The target was a MIP18 family-like domain-containing protein from the TACK group.

Target sequence: MSELEKKVRSEVEKLIDPETGLTFGQMKLITEVEEQEPGVVKIDFVPTSPFCPIAFKFAMDIKKAATNVKGIKRAMVYCHGHTMEEAINKMVNK

Starting antibody Fv, numbered sequentially along each chain: VH: QVQLVQSGAEVKKPGASVKVSCKAFGYTFTDYLIHWVRQAPGQGLEWVGWILPEDGITRYAQKFQGRVTMTRDTSISTAYMELSRLRSDDTAVYYCARFDFYNYFAFDSWGQGTMVTVSS VL: DIQMTQSPSSVSASVGDRVTIACQASQYIRSFLNWYQQRPGKAPQLLIYAASNLHSGVPSRFSGSGSGTDFTLTINSLQPEDFATYYCQQIYDEPLTFGGGTKLEIK

Predicted starting complex, target first:
């Protein structure tokens, strides 16, 4: 795992679900952080349920946190296991 | 202003099929899910399923699996719901509703409803 | 499936009254609950999303509260146009399910 991948994973795992008070790391939502090329990362996550109503918000929060890491040029975020994942992924990565 | 306009009332015999249309105005049709919800006379609301107009992906409530087909025509901003092998207990008003998964996660605009009567 | 139980099934009240409608989920649904108003002969309209947030244009006399399994819709200073049936809806898991409705009758 690259230093950039470790840093991005650390930052996105610190995000908090405001209802539960747990971090994304504690909830094990972040499944993969992968540097595709220098400064370009892909982050994969699984929402709390197949129809999680805040999955788009989670995706946007992950993108914002990852993009704020020094050295990131682009962050791509993918939701998995959600019934609307295709729509969510299209809109978050626009 | 967001508006959903549905096709007119239908009267069908048991065993027939019905196809209800829902034309969208005032927003980018492909950016929002369309759900279908029905209401039998004097009864509550029952979710039927949804379609994502962008790619045509659908999800149906298990109760309707095998009898319902949802489609769309993006060139005319119109969604369709077809229900086959109709029974008398399919008599209901069928609503289309726009689903906002961005902000509200809710049905934020509804069509006027289409009464489907199934009589023997 | 997640069952949504509304109570009461109907209520009669006078203009100016405060009315409270309850909705209970058969399992924990966090705050993933919406409220809709349906006037006679009309389509439902969104009132409250995420348990407590007013939809745009909804009068401030409406409020929602609760989380977990127990939720409440409150109407303060009831008006004649509030004669309607009110539905809660969970948005936690498929199939999306509604409460049975509460019919509000104005005396």
């Amino acid at each position: 795992m690259s230093e950039l991948e470790k840093k991005v994973r650390s930052e996105v795992e610190k995000l908090i679900d405001p209802e539960t008070g747990l971090t994304f790391g504690q909830m094990k939502l972040i499944t993969e952080v992968e540097e595709q090329e220098p400064g370009v990362v892909k982050i994969d996550f699984v929402p709390t349920s197949p129809f999680c109503p805040i999955a788009f918000k989670f995706a946007m929060d992950i993108k914002k946190a990852a993009t704020n890491v020094k050295g990131i040029k682009r962050a791509m975020v993918y939701c998995h296991g959600h019934t609307m994942e295709e729509a969510i992924n299209k809109m978050v990565n626009k | 202003q967001v508006q959903l306009v549905q096709s007119g009332a239908e009267v069908k015999k048991p065993g027939a099929s019905v196809k209800v249309s829902c034309k969208a105005f005032g927003y980018t049709f492909t950016d929002y899910l369309i759900h279908w919800v029905r209401q039998a006379p004097g009864q509550g609301l029952e979710w039927v399923g949804w379609i994502l107009p962008e790619d045509g992906i659908t999800r149906y409530a298990q109760k309707f699996q095998g009898r319902v087909t949802m489609t769309r025509d993006t060139s005319i901003s119109t969604a369709y719901m077809e229900l086959s092998r109709l029974r008398s207990d399919d008599t209901a008003v069928y609503y289309c509703a726009r689903f906002d998964f961005y902000n509200y996660f809710a049905f934020d605009s509804w069509g006027q409803g289409t009464m489907v009567t199934v009589s023997s | 499936d997640i069952q949504m139980t509304q109570s009461p099934s109907s209520v009669s009240a006078s203009v100016g009254d405060r009315v409270t409608i309850a909705c209970q989920a058969s399992q924990y649904i966090r705050s993933f609950l919406n409220w809709y108003q349906q006037r006679p002969g009309k389509a439902p309209q969104l009132l409250i999303y995420a348990a407590s947030n007013l939809h745009s244009g909804v009068p401030s006399r409406f409020s929602g509260s609760g989380s977990g399994t127990d939720f409440t819709l409150t109407i303060n200073s009831l008006q004649p146009e509030d004669f309607a049936t009110y539905y809660c809806q969970q948005i936690y898991d498929e199939p999306l399910t509604f409460g049975g409705g509460t019919k509000l009758e104005i005396k």

All structures and outcomes here were computational predictions of the binding interface, not measurements.

## Mutant 1

The predicted binding call for heavy-chain I57K, F101L and Y102W was a large loss. In the parent, I57 lay against target E86, F101 against target F56, A87, I88 and M91, and Y102 against target F56 and M91. The mutant could not be placed reliably, and no single mutation could be blamed.

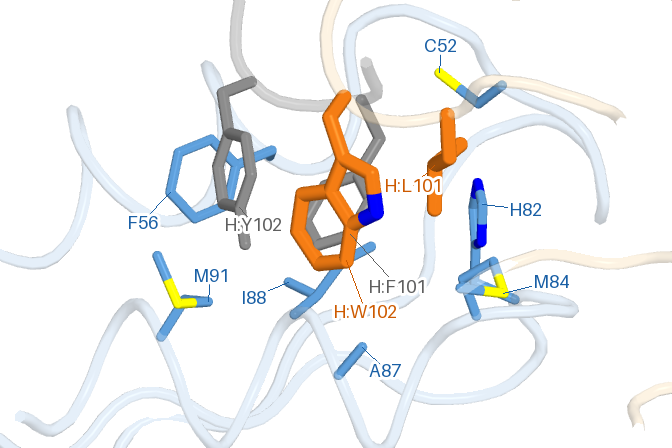
Heavy-chain F101L and Y102W near target F56, A87, I88 and M91, with old side chains gray, new ones orange and target residues blue. Throughout, dashed lines are the polar contacts of just the one model drawn; the description keeps to bonds found in a majority of the models.

## Mutant 2

The binder bearing heavy-chain L52F, F99Y and Y104L was predicted to stick better than the parent, and replaced it. F52 stayed on target A87 and Y99 on target M84, while position 104 made no lasting contact before or after. Heavy-chain D31 gained target M91, and heavy-chain F105 traded target F51 and M84 for I54. A ring at 52 may have covered the small alanine more fully, though this mutant could not apportion credit.

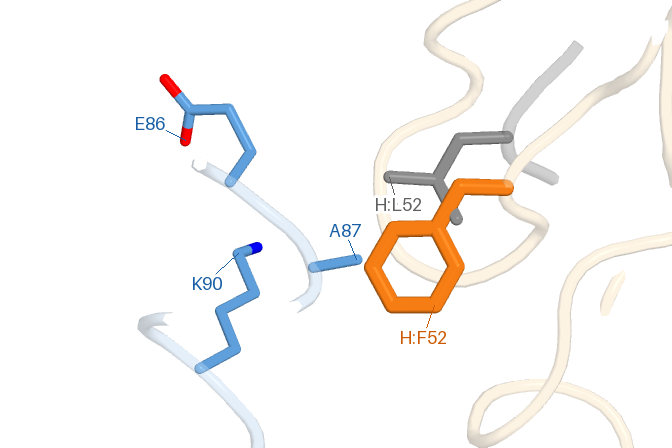
Heavy-chain L52F beside target E86, A87 and K90.

## Mutant 3

Under heavy-chain F52Y and Y102F with light-chain R30K, the modelled interface became much weaker. The mutations added a hydroxyl near target A87, removed one near target F56 and M91, and replaced the arginine that paired with target D17 and E19. Each was conservative, yet together they left no dependable structure to explain the loss.

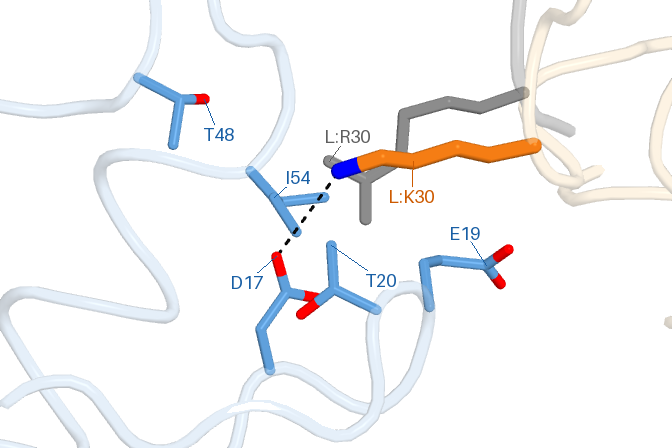
Light-chain R30K near target D17 and E19.

## Mutant 4

The computed call for light-chain E94W was a large loss. The glutamate had rested against target F51, and the mutant's placement was uncertain. An indole might have seemed a natural partner for phenylalanine, but the site may have depended on glutamate's shape or charge.

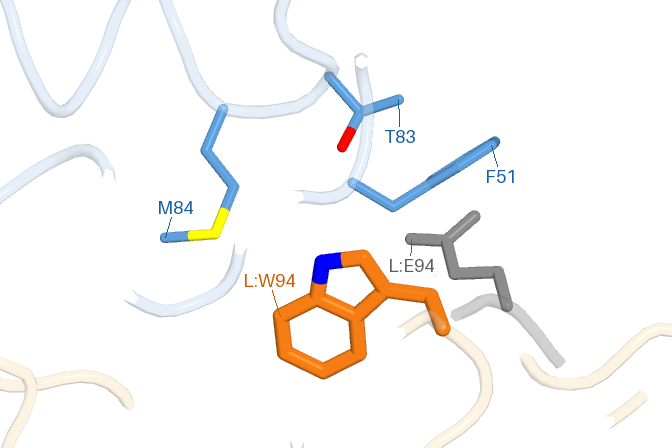
Light-chain E94W with target F51, T83 and M84.

## Mutant 5

With heavy-chain D31W and F105L, the binder was predicted to hold far less well than the parent. D31 had touched target M91 and formed a salt bridge with target K94, while F105 had covered target P53 and I54. No trustworthy complex emerged. Tryptophan could not have kept the salt bridge, but its effect was not separable from the leucine's.

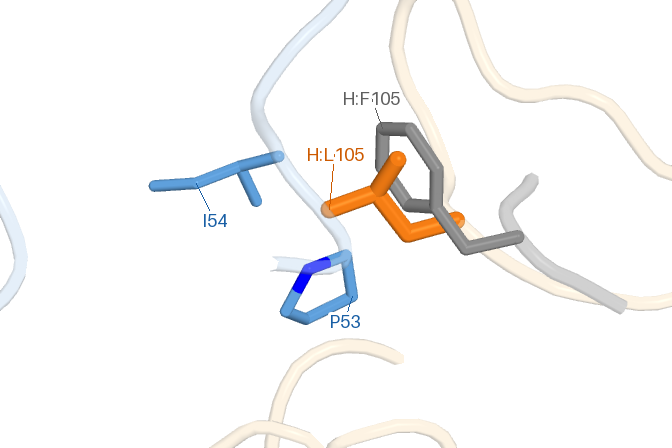
Heavy-chain F105L beside target P53 and I54.

## Mutant 6

Under light-chain R30G, the predicted interface became stronger, and the mutation was carried forward. Arginine had formed salt bridges with target D17 and E19, whereas glycine only grazed E19. The contacts did not explain the gain. Possibly those bridges had repaid too little of the cost of ordering and desolvating a long, charged side chain.

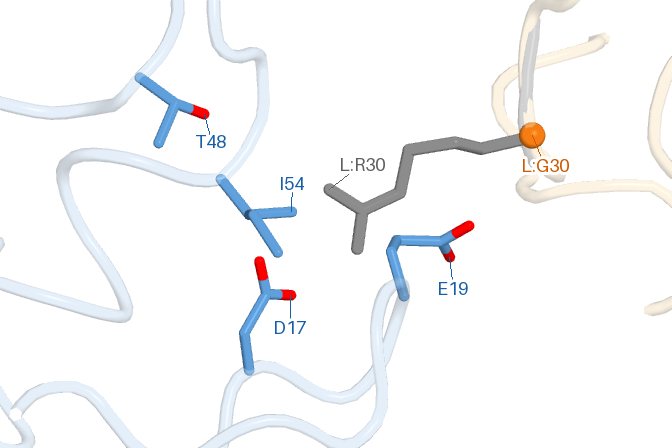
Light-chain R30G near target D17 and E19.

## Mutant 7

The predicted call for heavy-chain Y102K with light-chain S31Y was a large loss. K102 kept target F56 but lost M91, and neighboring heavy-chain F101 lost target A87. Light-chain position 31 merely exchanged a faint contact with target E19 for faint ones with P18 and I54. Lysine probably suited the hydrophobic patch less well than a ring, although it was not tested alone.

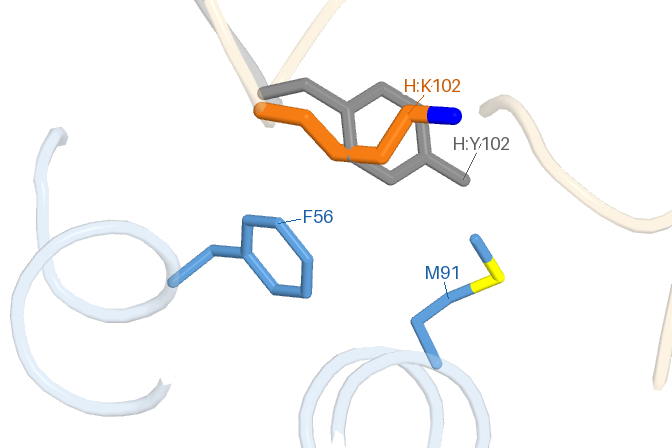
Heavy-chain Y102K with target F56 and M91.

## Mutant 8

The binder bearing heavy-chain I57K was predicted to stick better, and became the parent. Isoleucine had simply leaned on target E86. Lysine kept that contact, adding a salt bridge to E86 and a hydrogen bond to the backbone of target T83, which likely explained the gain. This suggested that the loss in mutant 1 had involved its other mutations.

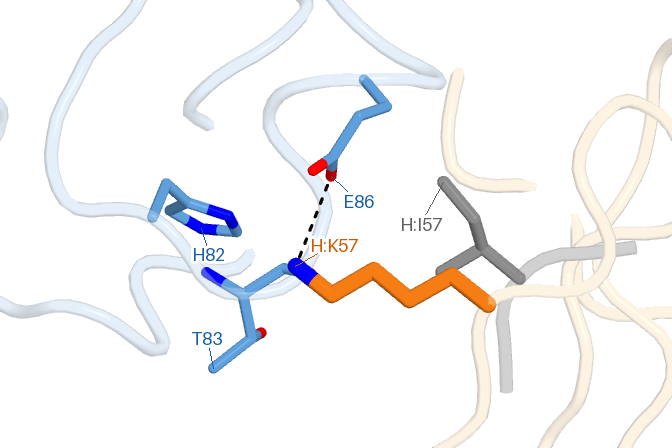
Heavy-chain I57K beside target H82, T83 and E86.

## Mutant 9

Under heavy-chain E54D and light-chain D93N, the computed interface became stronger, and both were kept. D54 preserved the packing and salt bridge with target K90, and N93 remained against target F51. The unchanged contacts offered no explanation. A shorter acid may have been easier to hold in place, or a neutral amide more comfortable beside the ring.

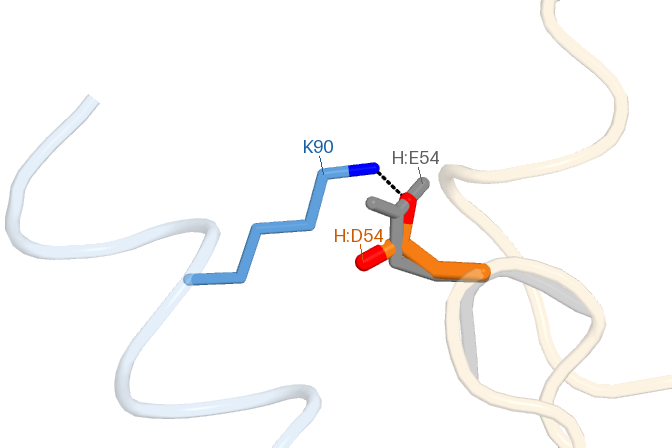
Heavy-chain E54D with target K90.

## Mutant 10

The predicted call for heavy-chain F52Y and Y99F with light-chain I91L was a loss. Y52 kept target A87 but exchanged K90 for E86, F99 only brushed target M84, and L91 stayed on target P53. The backbone hydrogen bond between heavy-chain T30 and target K90 disappeared, along with some packing on target M91 and F51. Any of these changes could have contributed.

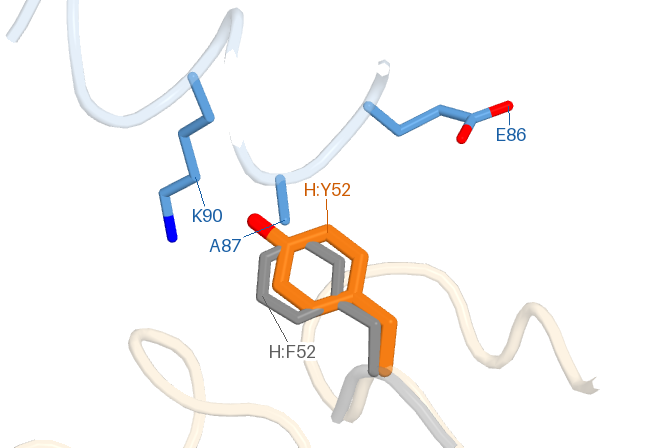
Heavy-chain F52Y near target E86, A87 and K90.

## Mutant 11

With heavy-chain F52L and K57I and light-chain N93D, all reversions, the binder was expected to stick far worse than the parent. I57 gave up the salt bridge to target E86 and the hydrogen bond to target T83. L52 traded target K90 for M91, while D93 stayed on target F51. The binder also shifted, and new contacts elsewhere apparently did not compensate.

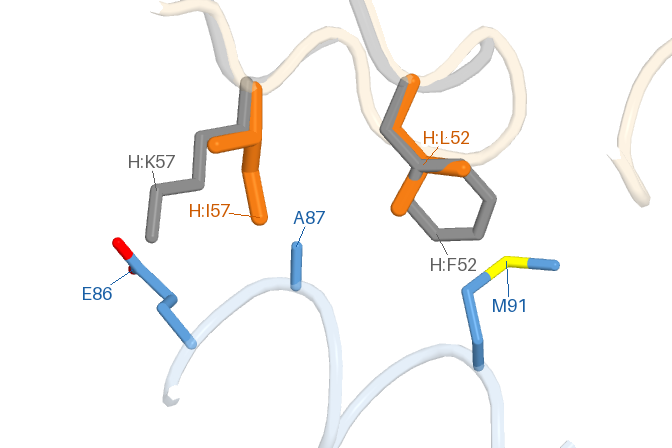
Heavy-chain K57I and F52L near target E86, A87 and M91, with the parent superimposed on the new pose.

## Mutant 12

Under heavy-chain F105P, the modelled interface became neither clearly stronger nor weaker, so the parent was retained. Proline kept target P53 but lost I54. Among other adjustments, heavy-chain F101 gained target P53 while losing A87 and M91. Such repacking may have offset the missing aromatic ring.

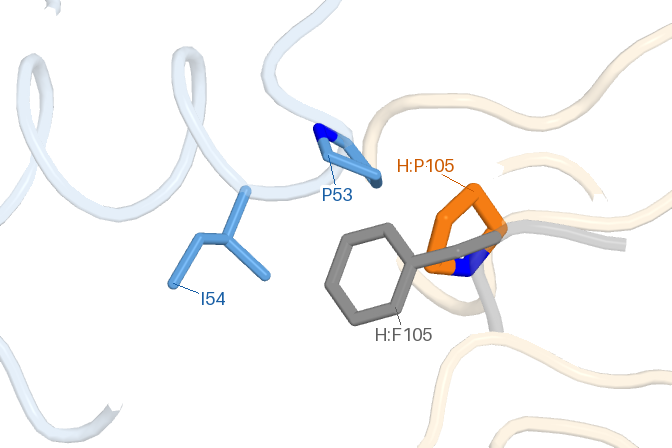
Heavy-chain F105P beside target P53 and I54.

## Mutant 13

The computed call for heavy-chain F52L alone was a large loss. Leucine still reached target A87 but not K90. Heavy-chain T30 lost its backbone hydrogen bond with that lysine, heavy-chain D54 its packing against it, and heavy-chain D31 its salt bridge to target K94. The ring appeared to organize these polar contacts, supporting a role for L52F in mutant 2.

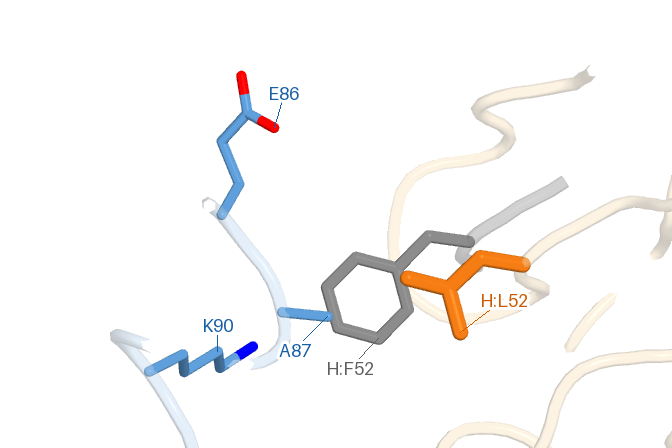
Heavy-chain F52L with target E86, A87 and K90.

## Mutant 14

The binder bearing heavy-chain W50P was predicted to stick far worse than the parent. Tryptophan had covered target T83 and M84, whereas proline made no persistent contact. Heavy-chain R59 replaced heavy-chain K57 in bonding to the target T83 backbone. The lost surface probably mattered, and proline may also have distorted the binder's backbone.

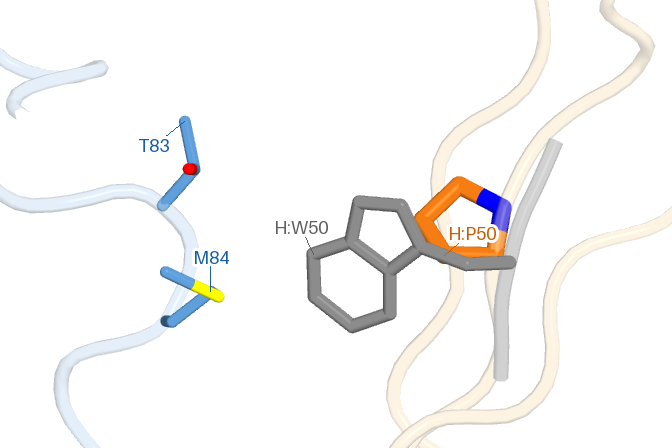
Heavy-chain W50P beside target T83 and M84.

## Mutant 15

Under light-chain G30T and F32L, the predicted interface became much weaker. G30 had hardly reached target E19, but F32 had spanned target E19, P53 and I54. The mutant had no well-defined binding position, so the loss of the ring could not be distinguished from the loss of glycine's flexibility.

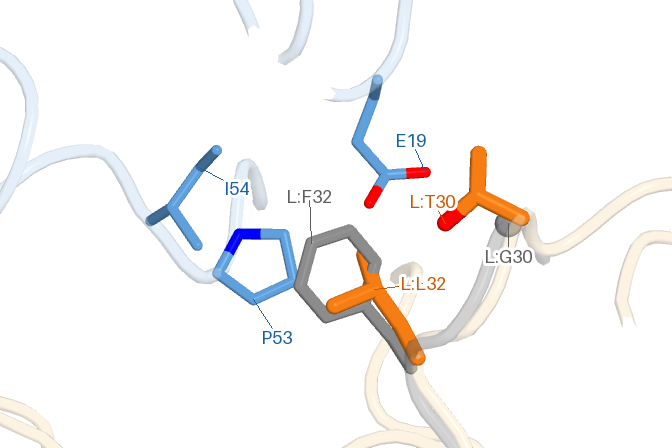
Light-chain F32L and G30T near target E19, P53 and I54, with the mutant superimposed on the parent's pose.

## Mutant 16

The predicted call for light-chain E94S was a large loss. Glutamate had contacted target F51, and the mutant could not be positioned with certainty. Since both a small and a bulky replacement fared badly, crowding alone was an unlikely cause. The contacts did not reveal why glutamate was preferred.

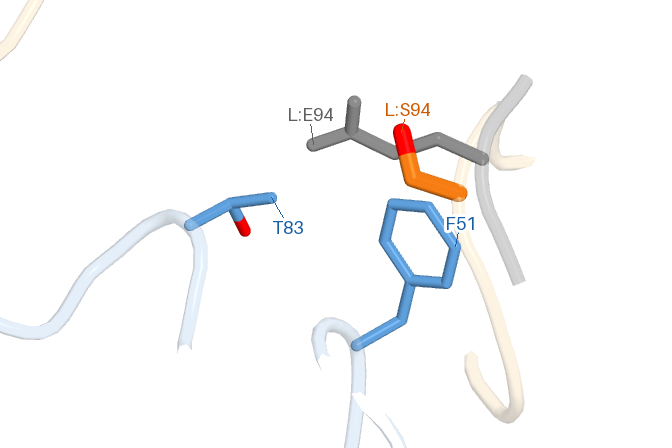
Light-chain E94S near target F51 and T83, with the mutant superimposed on the parent's pose.

## Final design and target preferences

Mutant 9 was the best design, predicted to bind far better than the start. It carried heavy-chain L52F, E54D, I57K, F99Y and Y104L, with light-chain R30G and D93N.

Final sequence: VH: QVQLVQSGAEVKKPGASVKVSCKAFGYTFTDYLIHWVRQAPGQGLEWVGWIFPDDGKTRYAQKFQGRVTMTRDTSISTAYMELSRLRSDDTAVYYCARYDFYNLFAFDSWGQGTMVTVSS VL: DIQMTQSPSSVSASVGDRVTIACQASQYIGSFLNWYQQRPGKAPQLLIYAASNLHSGVPSRFSGSGSGTDFTLTINSLQPEDFATYYCQQIYNEPLTFGGGTKLEIK

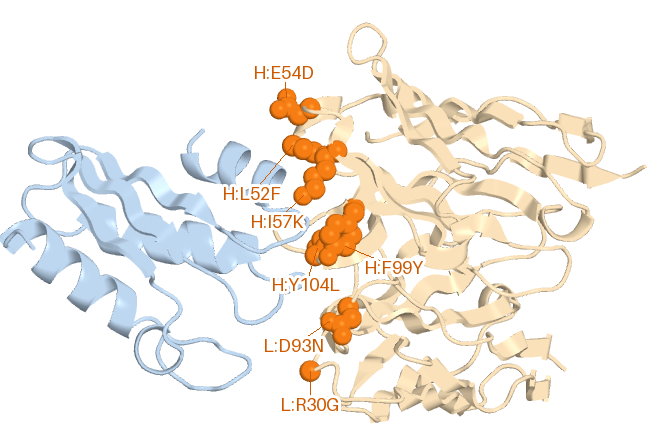
The final complex, with the target pale blue, the binder pale orange and side chains that differ from the start as orange spheres.

The predictions favored an aromatic core bordered by complementary charges. The clearest heavy-chain preferences were tryptophan at 50 over target T83 and M84, phenylalanine at 52 against target A87 and K90, and lysine at 57 paired with target E86. Heavy-chain rings at 99, 101 and 102 covered the target's F56, M84 and M91 patch, and heavy-chain aspartates at 31 and 54 met the target's K90 and K94 patch, though these positions were changed only in combinations.

On the light chain, the predictions favored glycine over arginine at 30, glutamate at 94 beside target F51 and, less certainly, phenylalanine at 32 over target P53 and I54. They tolerated proline at heavy-chain 105, but argued against proline at heavy-chain 50, leucine at heavy-chain 52, and tryptophan or serine at light-chain 94.